Substitutions in a minibinder against an IclR family regulator

A methionine sits on a loop just past an exposed strand of our target, a bacterial DNA-binding transcriptional regulator of the IclR family. Our 75-residue minibinder touches that methionine, pairs its own strands with the target's, and lays a helix across nearby hydrophobic residues. Every structure and binding outcome here comes from a model, and none is a measurement.

Here is the target: MASAERASGLRDTVPVGAILPMTAGSAAQVLLAWEPPEAVMPLLPRCKFTGKTLAEVRRRGWAQSVAERELGVASVSAPIRDRTGRVIASISVSGPIERLGKRPGDRHAMAVVRAGQRLSGL

And here is the starting binder: MEEIEIDIDNVDYDKLEKQPGYIELFIRLFEGPPDDFPKNIYISHNELKKLKAKEIKELIKKFKKEYKEYLKENQ

Predicted complex (target, then binder):
Amino acid sequence: MASAERASGLRDTVPVGAILPMTAGSAAQVLLAWEPPEAVMPLLPRCKFTGKTLAEVRRRGWAQSVAERELGVASVSAPIRDRTGRVIASISVSGPIERLGKRPGDRHAMAVVRAGQRLSGL
Amino acid sequence: MEEIEIDIDNVDYDKLEKQPGYIELFIRLFEGPPDDFPKNIYISHNELKKLKAKEIKELIKKFKKEYKEYLKENQ
Repeated sequence: MASAERASGLRDTVPVGAILPMTAGSAAQVLLAWEPPEAVMPLLPRCKFTGKTLAEVRRRGWAQSVAERELGVASVSAPIRDRTGRVIASISVSGPIERLGKRPGDRHAMAVVRAGQRLSGL
Repeated sequence: MEEIEIDIDNVDYDKLEKQPGYIELFIRLFEGPPDDFPKNIYISHNELKKLKAKEIKELIKKFKKEYKEYLKENQ
């Protein structure tokens, strides 16, 4: 069971997870927002968000999205940073738009940001 | 204002499932050249609910280390 859950050839001591491109969703926005412009600009044509979206993420410290990765799903994401301040992961809250709303960050951003800060400093 | 409750050290997962959403983790994997589109590892709510904050931190560190070794083996 555990060995059958490996993703993309990583060793069996690594937890199961899908490897996904950073093209859509609030987590992708978080993971790209603080990257150098020269690294991000070539990626943007393949993304469902824009440079303006990423600028807003940098300004407020969190990202949100509706139906970017999955129809009917809203999400809010916040950065997890290493000791140098580099964003190395994203913690997210996702769920049906009916439950989270079309602007889920209005209600949930602070909780998600705090969770990300709690997990930071790696 | 009603806010989702997240206390990573003391998560009550039954209570969390009654809140408006579920928790996910995405670990950044991209360190390559510009033409190698950046990727992340998605960790689902069901996997995360088995872990405390310290274990989640160790998971992130472990994935970063093992991914760097994977890239070297596939040069």

The binder's first strand runs along target residues Ile88 to Ser94, and its second along target residues Ala18 to Leu20, leading to that methionine, Met22. Its third helix covers the target's Ile80, Leu119 and Leu122. All substitutions are in the binder, and we compare each mutant with the parent, meaning the best design so far.

1. We begin with p.Glu47Tyr, and predicted affinity declines from the parent. Glu47, in the binder's second helix, only grazes target Val16. The tyrosine rests against target Ile88, but the whole binder now sits differently, so that contact alone cannot explain the result. We keep the parent.

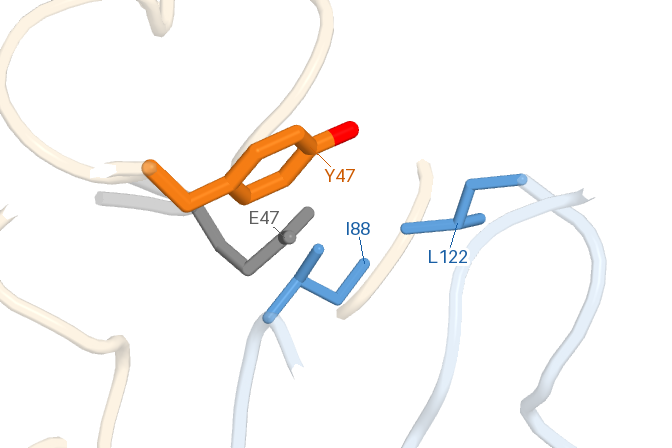
The p.Glu47Tyr site, with the old binder overlaid on the new pose, shows the old side chain in gray, the new one in orange, and target Ile88 and Leu122 in blue. In every panel, a dashed line is a polar contact in that particular model; the description keeps to bonds found in a majority of the models.

2. With p.Ile4Arg applied, binding is predicted to be maintained. Ile4, in the binder's N-terminal loop, lies against target Val93 and His108 and hydrogen-bonds to the latter through its backbone. Arginine merely brushes target Ala111. New salt bridges, from binder Glu5 to target Arg114 and binder Lys64 to target Asp82, may compensate. The parent stays.

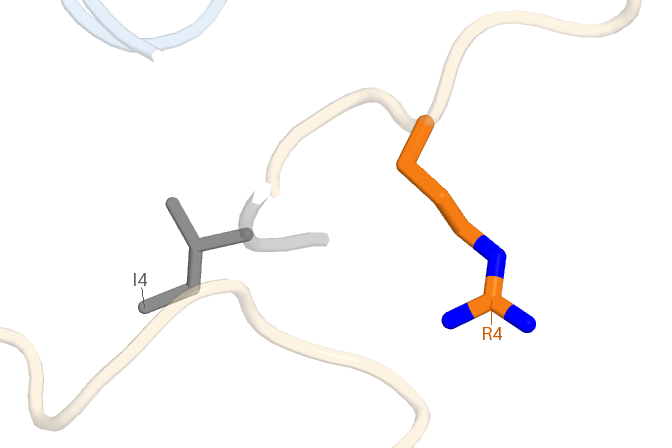
The p.Ile4Arg site is overlaid on the new pose, with no target residue near enough to draw.

3. The p.Asn40Met mutant is expected to be better able to bind the target. Both residues hold the second strand to target Leu20 through the backbone, and both touch target Leu31. Methionine also nestles against the target's Leu20, Met22 and Ala28. A long nonpolar side chain probably fills this hydrophobic recess better than a short amide can. This mutant becomes the parent.

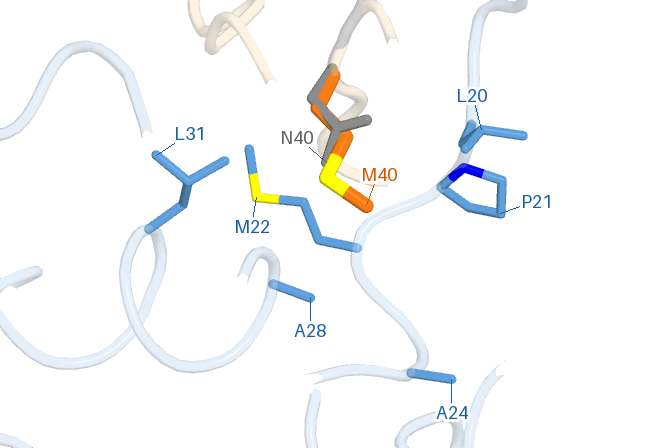
Here p.Asn40Met appears among target Leu20, Met22, Ala28 and Leu31.

4. For p.Lys64Arg, modelled affinity shows no departure from the parent. Either side chain reaches from the third helix to target Ile88. Arginine gives up the salt bridge with target Asp82, which suggests that this pairing contributes little. We keep lysine.

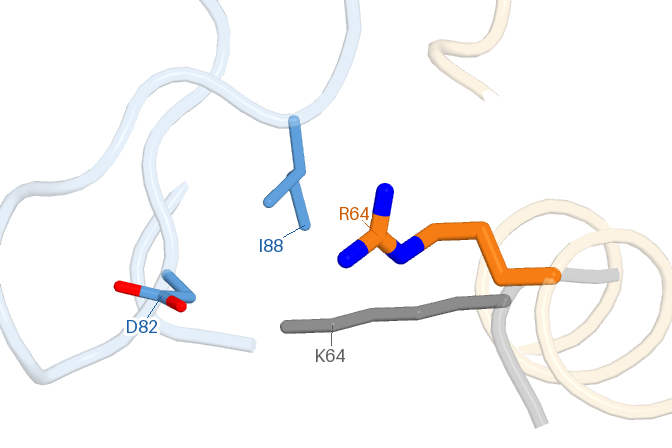
Target Asp82 and Ile88 are drawn beside p.Lys64Arg.

5. With p.Leu25Ala/p.Phe63Trp applied, predicted binding is greatly reduced. Leu25, on the first strand, only skims target Ile80, Ala89 and Ser90, and Phe63 has no consistent partner in this parent. The mutant adopts another pose, with alanine near target Ile19 and tryptophan against target Ile91 and Leu119. Altered packing within the binder could be responsible, but we cannot separate the substitutions. Neither is kept.

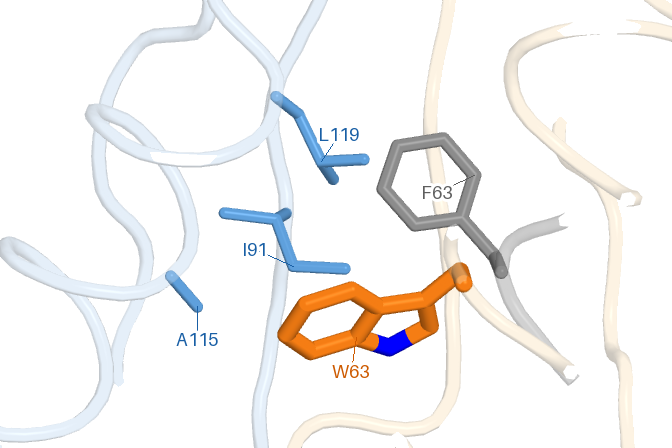
The p.Phe63Trp site is overlaid on the new pose with target Ile91, Ala115 and Leu119.

6. The p.Tyr42His/p.Ile60Gly mutant is predicted to be less able to bind. Histidine preserves the backbone pairing with target Ala18 and the contact with target Leu20, though not the bond to target Gly17. Glycine loses everything Ile60 touches: the target's Ile80, Ile88, Ala89 and Leu122. Uncovering that patch and loosening the helix is a plausible cost, although either substitution may contribute. The parent stands.

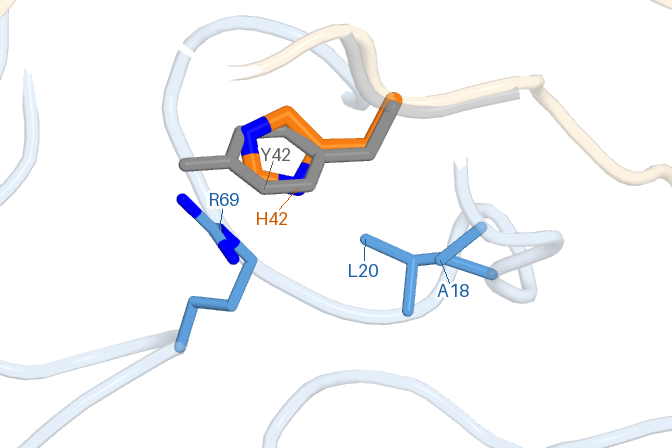
Here p.Tyr42His is shown with target Ala18, Leu20 and Arg69.

7. Computed affinity for p.Tyr22Ile/p.Phe30Val is level with the parent. Isoleucine loses the tyrosine's packing against target Ser94 and Gly95 but retains the backbone bond to Ser94. Valine scarcely reaches target Arg86, where Phe30 rests. Both rings seem dispensable in this parent, which we retain.

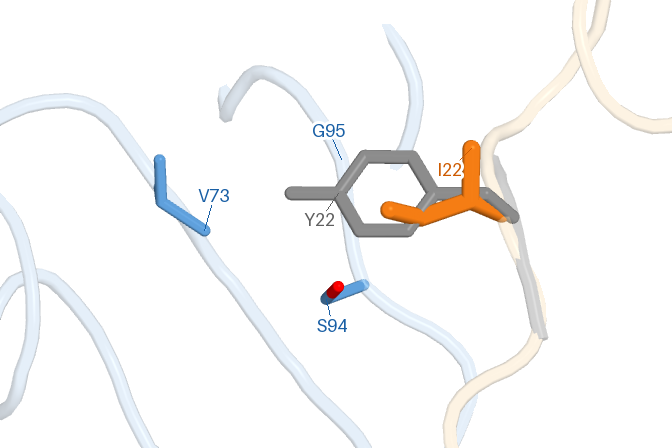
Target Val73, Ser94 and Gly95 are drawn around p.Tyr22Ile.

8. With p.Met40Asp applied, binding is expected to be reduced. Aspartate still touches target Met22 and Leu31, but loses target Ala28 and both the packing and the backbone bond at target Leu20. Burying a charge is costly, so this fits the idea of a hydrophobic recess that prefers methionine to either asparagine or aspartate. Methionine stays.

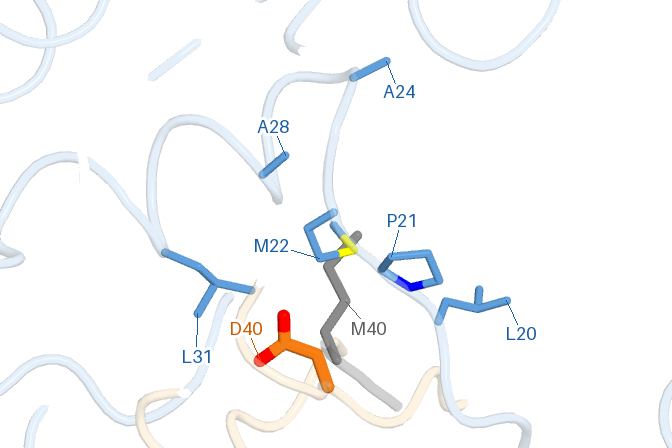
Here p.Met40Asp appears among target Leu20, Met22, Ala28 and Leu31.

9. The p.Ile8Met/p.Pro20Gly mutant is modelled as better able to bind. Position 8 keeps target Leu119 and exchanges target Arg118 for Ala115. Proline's packing against target Arg99 and Leu100 gives way to glancing contacts from glycine. Meanwhile binder Met1 gains a backbone bond to target Arg99 and takes over target His108 from binder Ile4. Added flexibility may let the N-terminal segment settle differently, but neither substitution is tested alone. Both enter the parent.

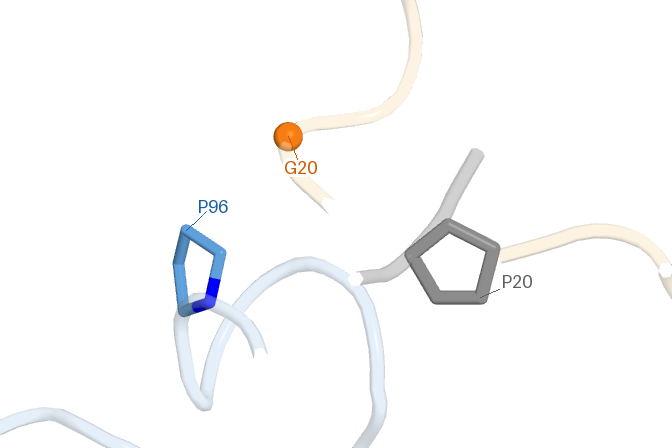
The p.Pro20Gly site is overlaid on the new pose beside target Pro96.

10. For p.Pro38Val/p.Phe63Trp, predicted affinity is essentially unchanged. Valine keeps proline's backbone bond to target Met22 and its contact with target Leu43, while losing the packing against Met22. Tryptophan finds target Gly17, where phenylalanine has no regular partner. So tryptophan at 63 can be accommodated, at least in this combination. We carry neither forward.

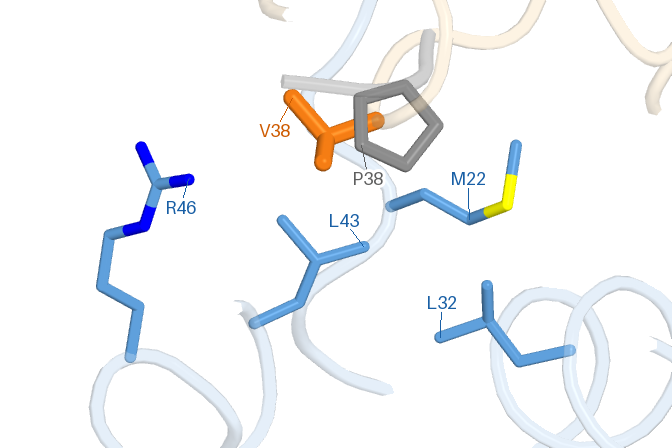
Here p.Pro38Val is shown with target Met22, Leu32, Leu43 and Arg46.

11. With p.Lys64Arg applied to the current parent, modelled binding is maintained. Lysine now hardly reaches target Asp82, and arginine leans on target Ile88. These long, positive side chains again look interchangeable, and lysine remains.

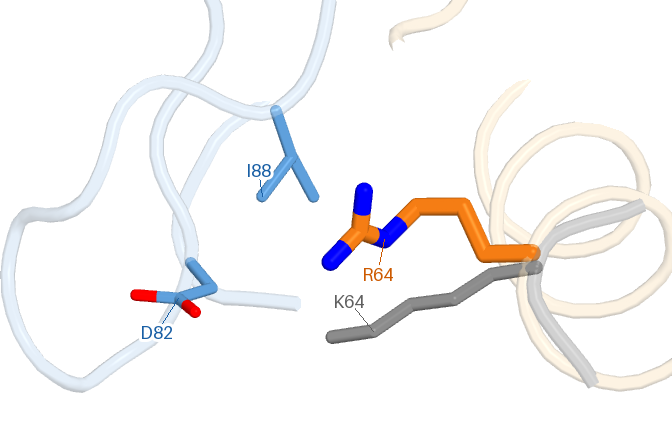
The p.Lys64Arg site is shown with target Asp82 and Ile88.

12. The p.Gly21Gln mutant is expected to be just as able to bind. Glycine only brushes target Ser94, whereas glutamine reaches target Val93 and Leu100. However, binder Met1 lets go of target Arg99, Leu100 and His108, so gain and loss may cancel. The parent is unchanged.

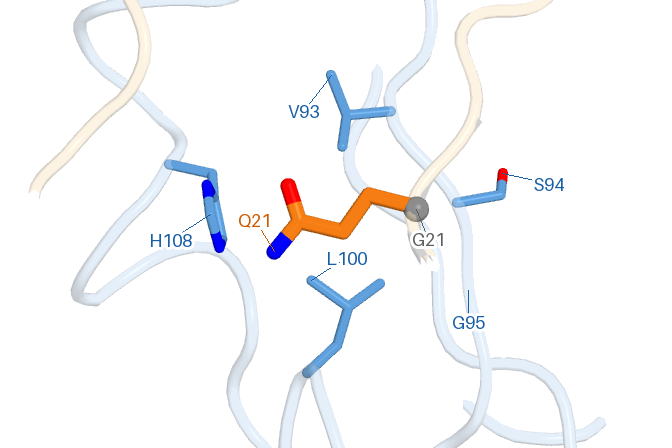
Target Val93, Ser94, Leu100 and His108 are drawn around p.Gly21Gln.

13. Predicted affinity for p.Glu24Asn/p.Ile43Ser declines steeply from the parent. Glu24, on the first strand, forms salt bridges with target Arg11 and Arg69 and a hydrogen bond with target Ser94. The shorter, neutral asparagine keeps only the backbone pairing with target Ser92. Position 43 has little contact either way. Lost charge pairing is a likely explanation, though serine could also unsettle the binder's fold. We keep the parent.

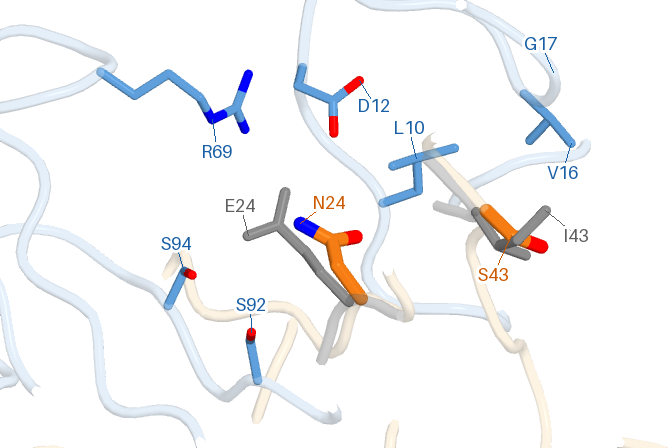
Here p.Glu24Asn/p.Ile43Ser appears with target Val16, Gly17, Arg69, Ser92 and Ser94.

14. With p.Glu3Gln applied, computed binding holds steady. Glutamate sits at the fringe of target Arg107 and His108, and glutamine settles against target Ala111. The charge appears to do little in this loop position, and the substitution is not kept.

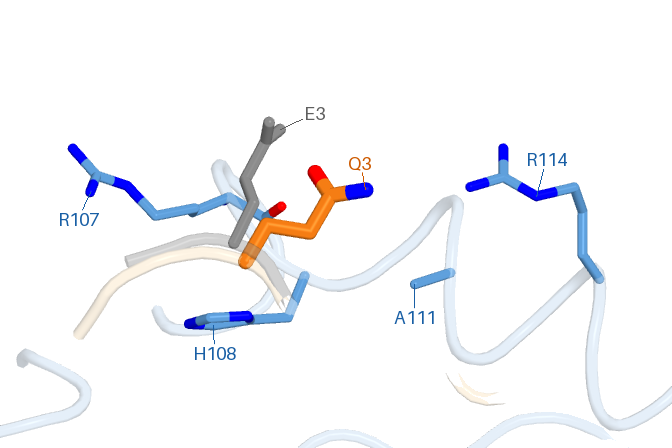
Target Arg107, His108, Ala111 and Arg114 are drawn near p.Glu3Gln.

15. The p.Arg28Gly mutant is predicted to be better able to bind. Arg28, on the first strand, lies against target Met22 and Ile88, hydrogen-bonds to the backbone of target Leu31, and forms a salt bridge with target Glu35. It also sits close to the positive charge of target Arg86. Glycine keeps just the backbone pairing with Ile88, and binder Phe30 moves onto target Met22 and Leu31. Relief of repulsion and room for that ring may outweigh the lost contacts. This is our new parent.

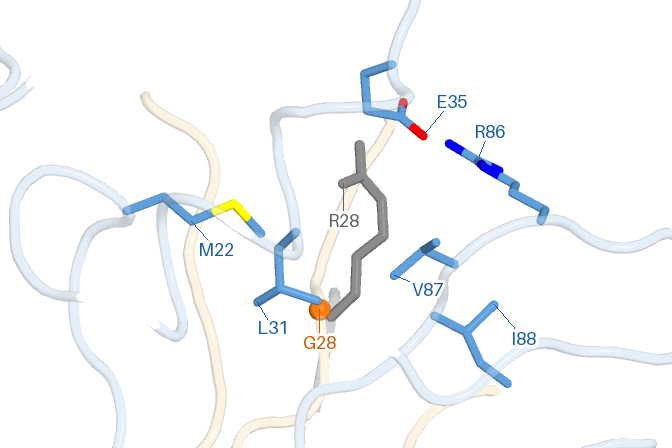
Here p.Arg28Gly is shown with target Met22, Leu31, Glu35, Arg86 and Ile88.

16. For p.Lys39Arg, expected affinity shows no departure from the parent. Both side chains lie across target Ile19 and Leu20 from the second strand. Arginine extends to target Pro21, to no evident benefit, so we keep lysine.

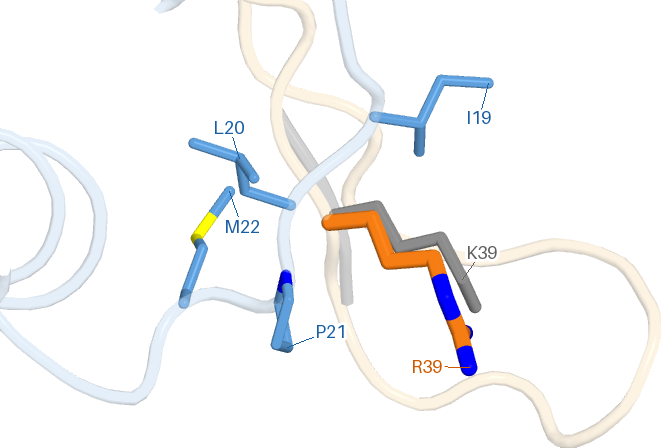
Target Ile19, Leu20, Pro21 and Met22 are drawn alongside p.Lys39Arg.

17. With p.Glu73Tyr applied, binding is predicted to be maintained. Near the end of the third helix, glutamate pairs with target Arg6, while tyrosine finds no lasting partner. That salt bridge is probably peripheral, where water would weaken it. The parent stays.

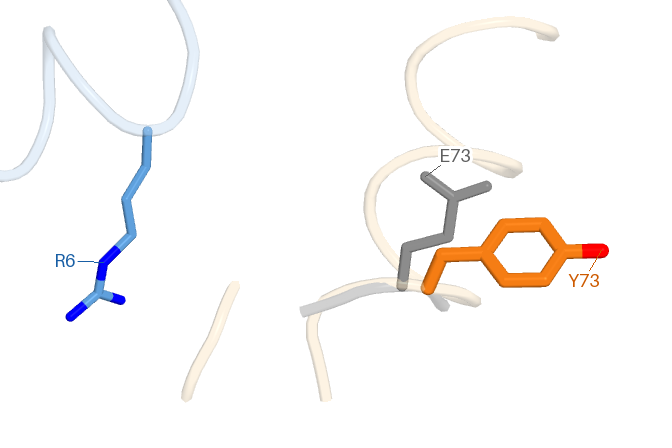
The p.Glu73Tyr site is shown with target Arg6.

18. The p.Lys39Trp mutant is modelled as equally able to bind. Tryptophan retains target Ile19 and Leu20 and adds target Ser3 and Pro21. Since lysine, arginine and tryptophan fare alike, covering the shared residues may be all this position needs to do. Lysine remains.

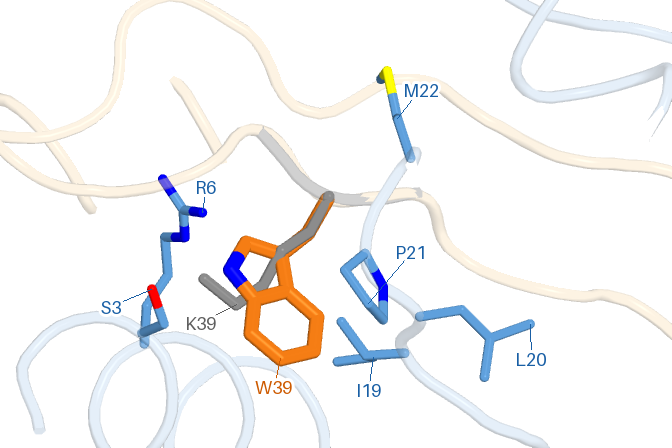
Here p.Lys39Trp appears with target Ser3, Ile19, Leu20 and Pro21.

19. Computed affinity for p.Asp7Gln/p.Lys57Phe declines from the parent. Glutamine still touches target Arg118 but cannot replace aspartate's salt bridge, and binder Asp9 loses its bridge to the same arginine. Phenylalanine stays on target Leu119 and touches target Ser120 and Gly121, but gives up lysine's contact with target Leu122 and its hydrogen bond to the Ser120 backbone. Lost polar contacts at either site could explain the decline. Neither substitution is kept.

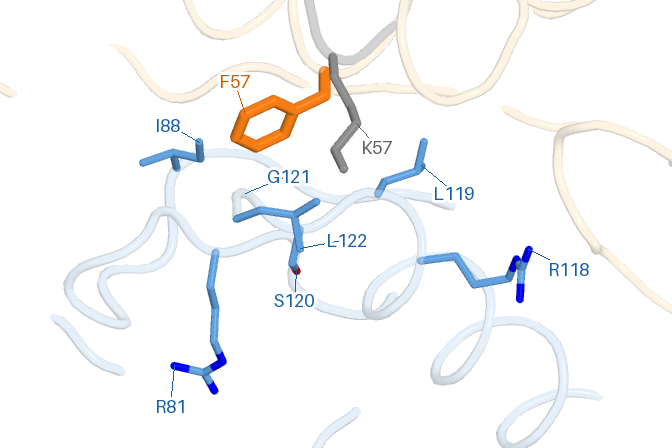
Target Arg118, Leu119, Ser120, Gly121 and Leu122 are drawn around p.Lys57Phe.

The best design of the series therefore carries p.Ile8Met/p.Pro20Gly/p.Arg28Gly/p.Asn40Met. Its predicted binding is far better than that of the start, and its interface is modelled with confidence.

Here is its sequence: MEEIEIDMDNVDYDKLEKQGGYIELFIGLFEGPPDDFPKMIYISHNELKKLKAKEIKELIKKFKKEYKEYLKENQ

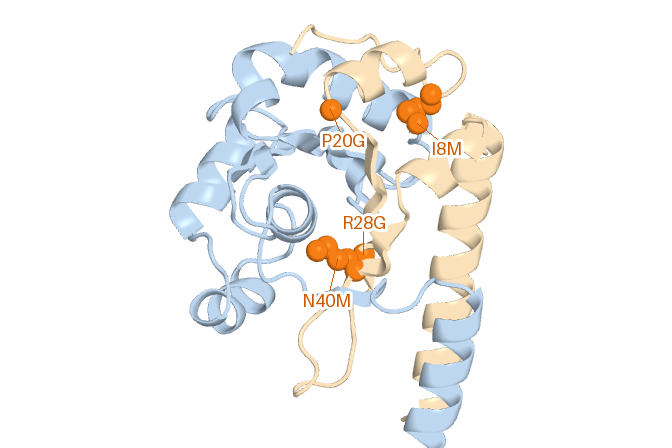
The whole final complex shows the target in pale blue and the binder in pale orange, with side chains that differ from the start as orange spheres.

So what does this target want? The predictions favor backbone pairing along both binder strands: positions 22, 24, 26 and 28 with target Ser94, Ser92, Ser90 and Ile88, and positions 38, 40 and 42 with target Met22, Leu20 and Ala18. The clearest side-chain preferences are for a flexible hydrophobic methionine at binder position 40, and for glycine over arginine at 28, which appears to leave binder Phe30 room beside target Met22.

Less directly, through paired substitutions, the predictions favor an acid at binder position 24 facing target Arg69, hydrophobic bulk at 25 and 60, and Met8 together with Gly20. They also favor keeping binder Asp7 beside target Arg118 and binder Lys57 beside the target's C-terminus. Binder positions 3, 39, 64 and 73 tolerate the replacements tried, and extra contacts there bring no predicted gain. What the models disfavor is a short polar or charged residue at 40, a bulky positive one at 28 next to target Arg86, and combinations that strip away the acidic contacts or the third helix's hydrophobic packing.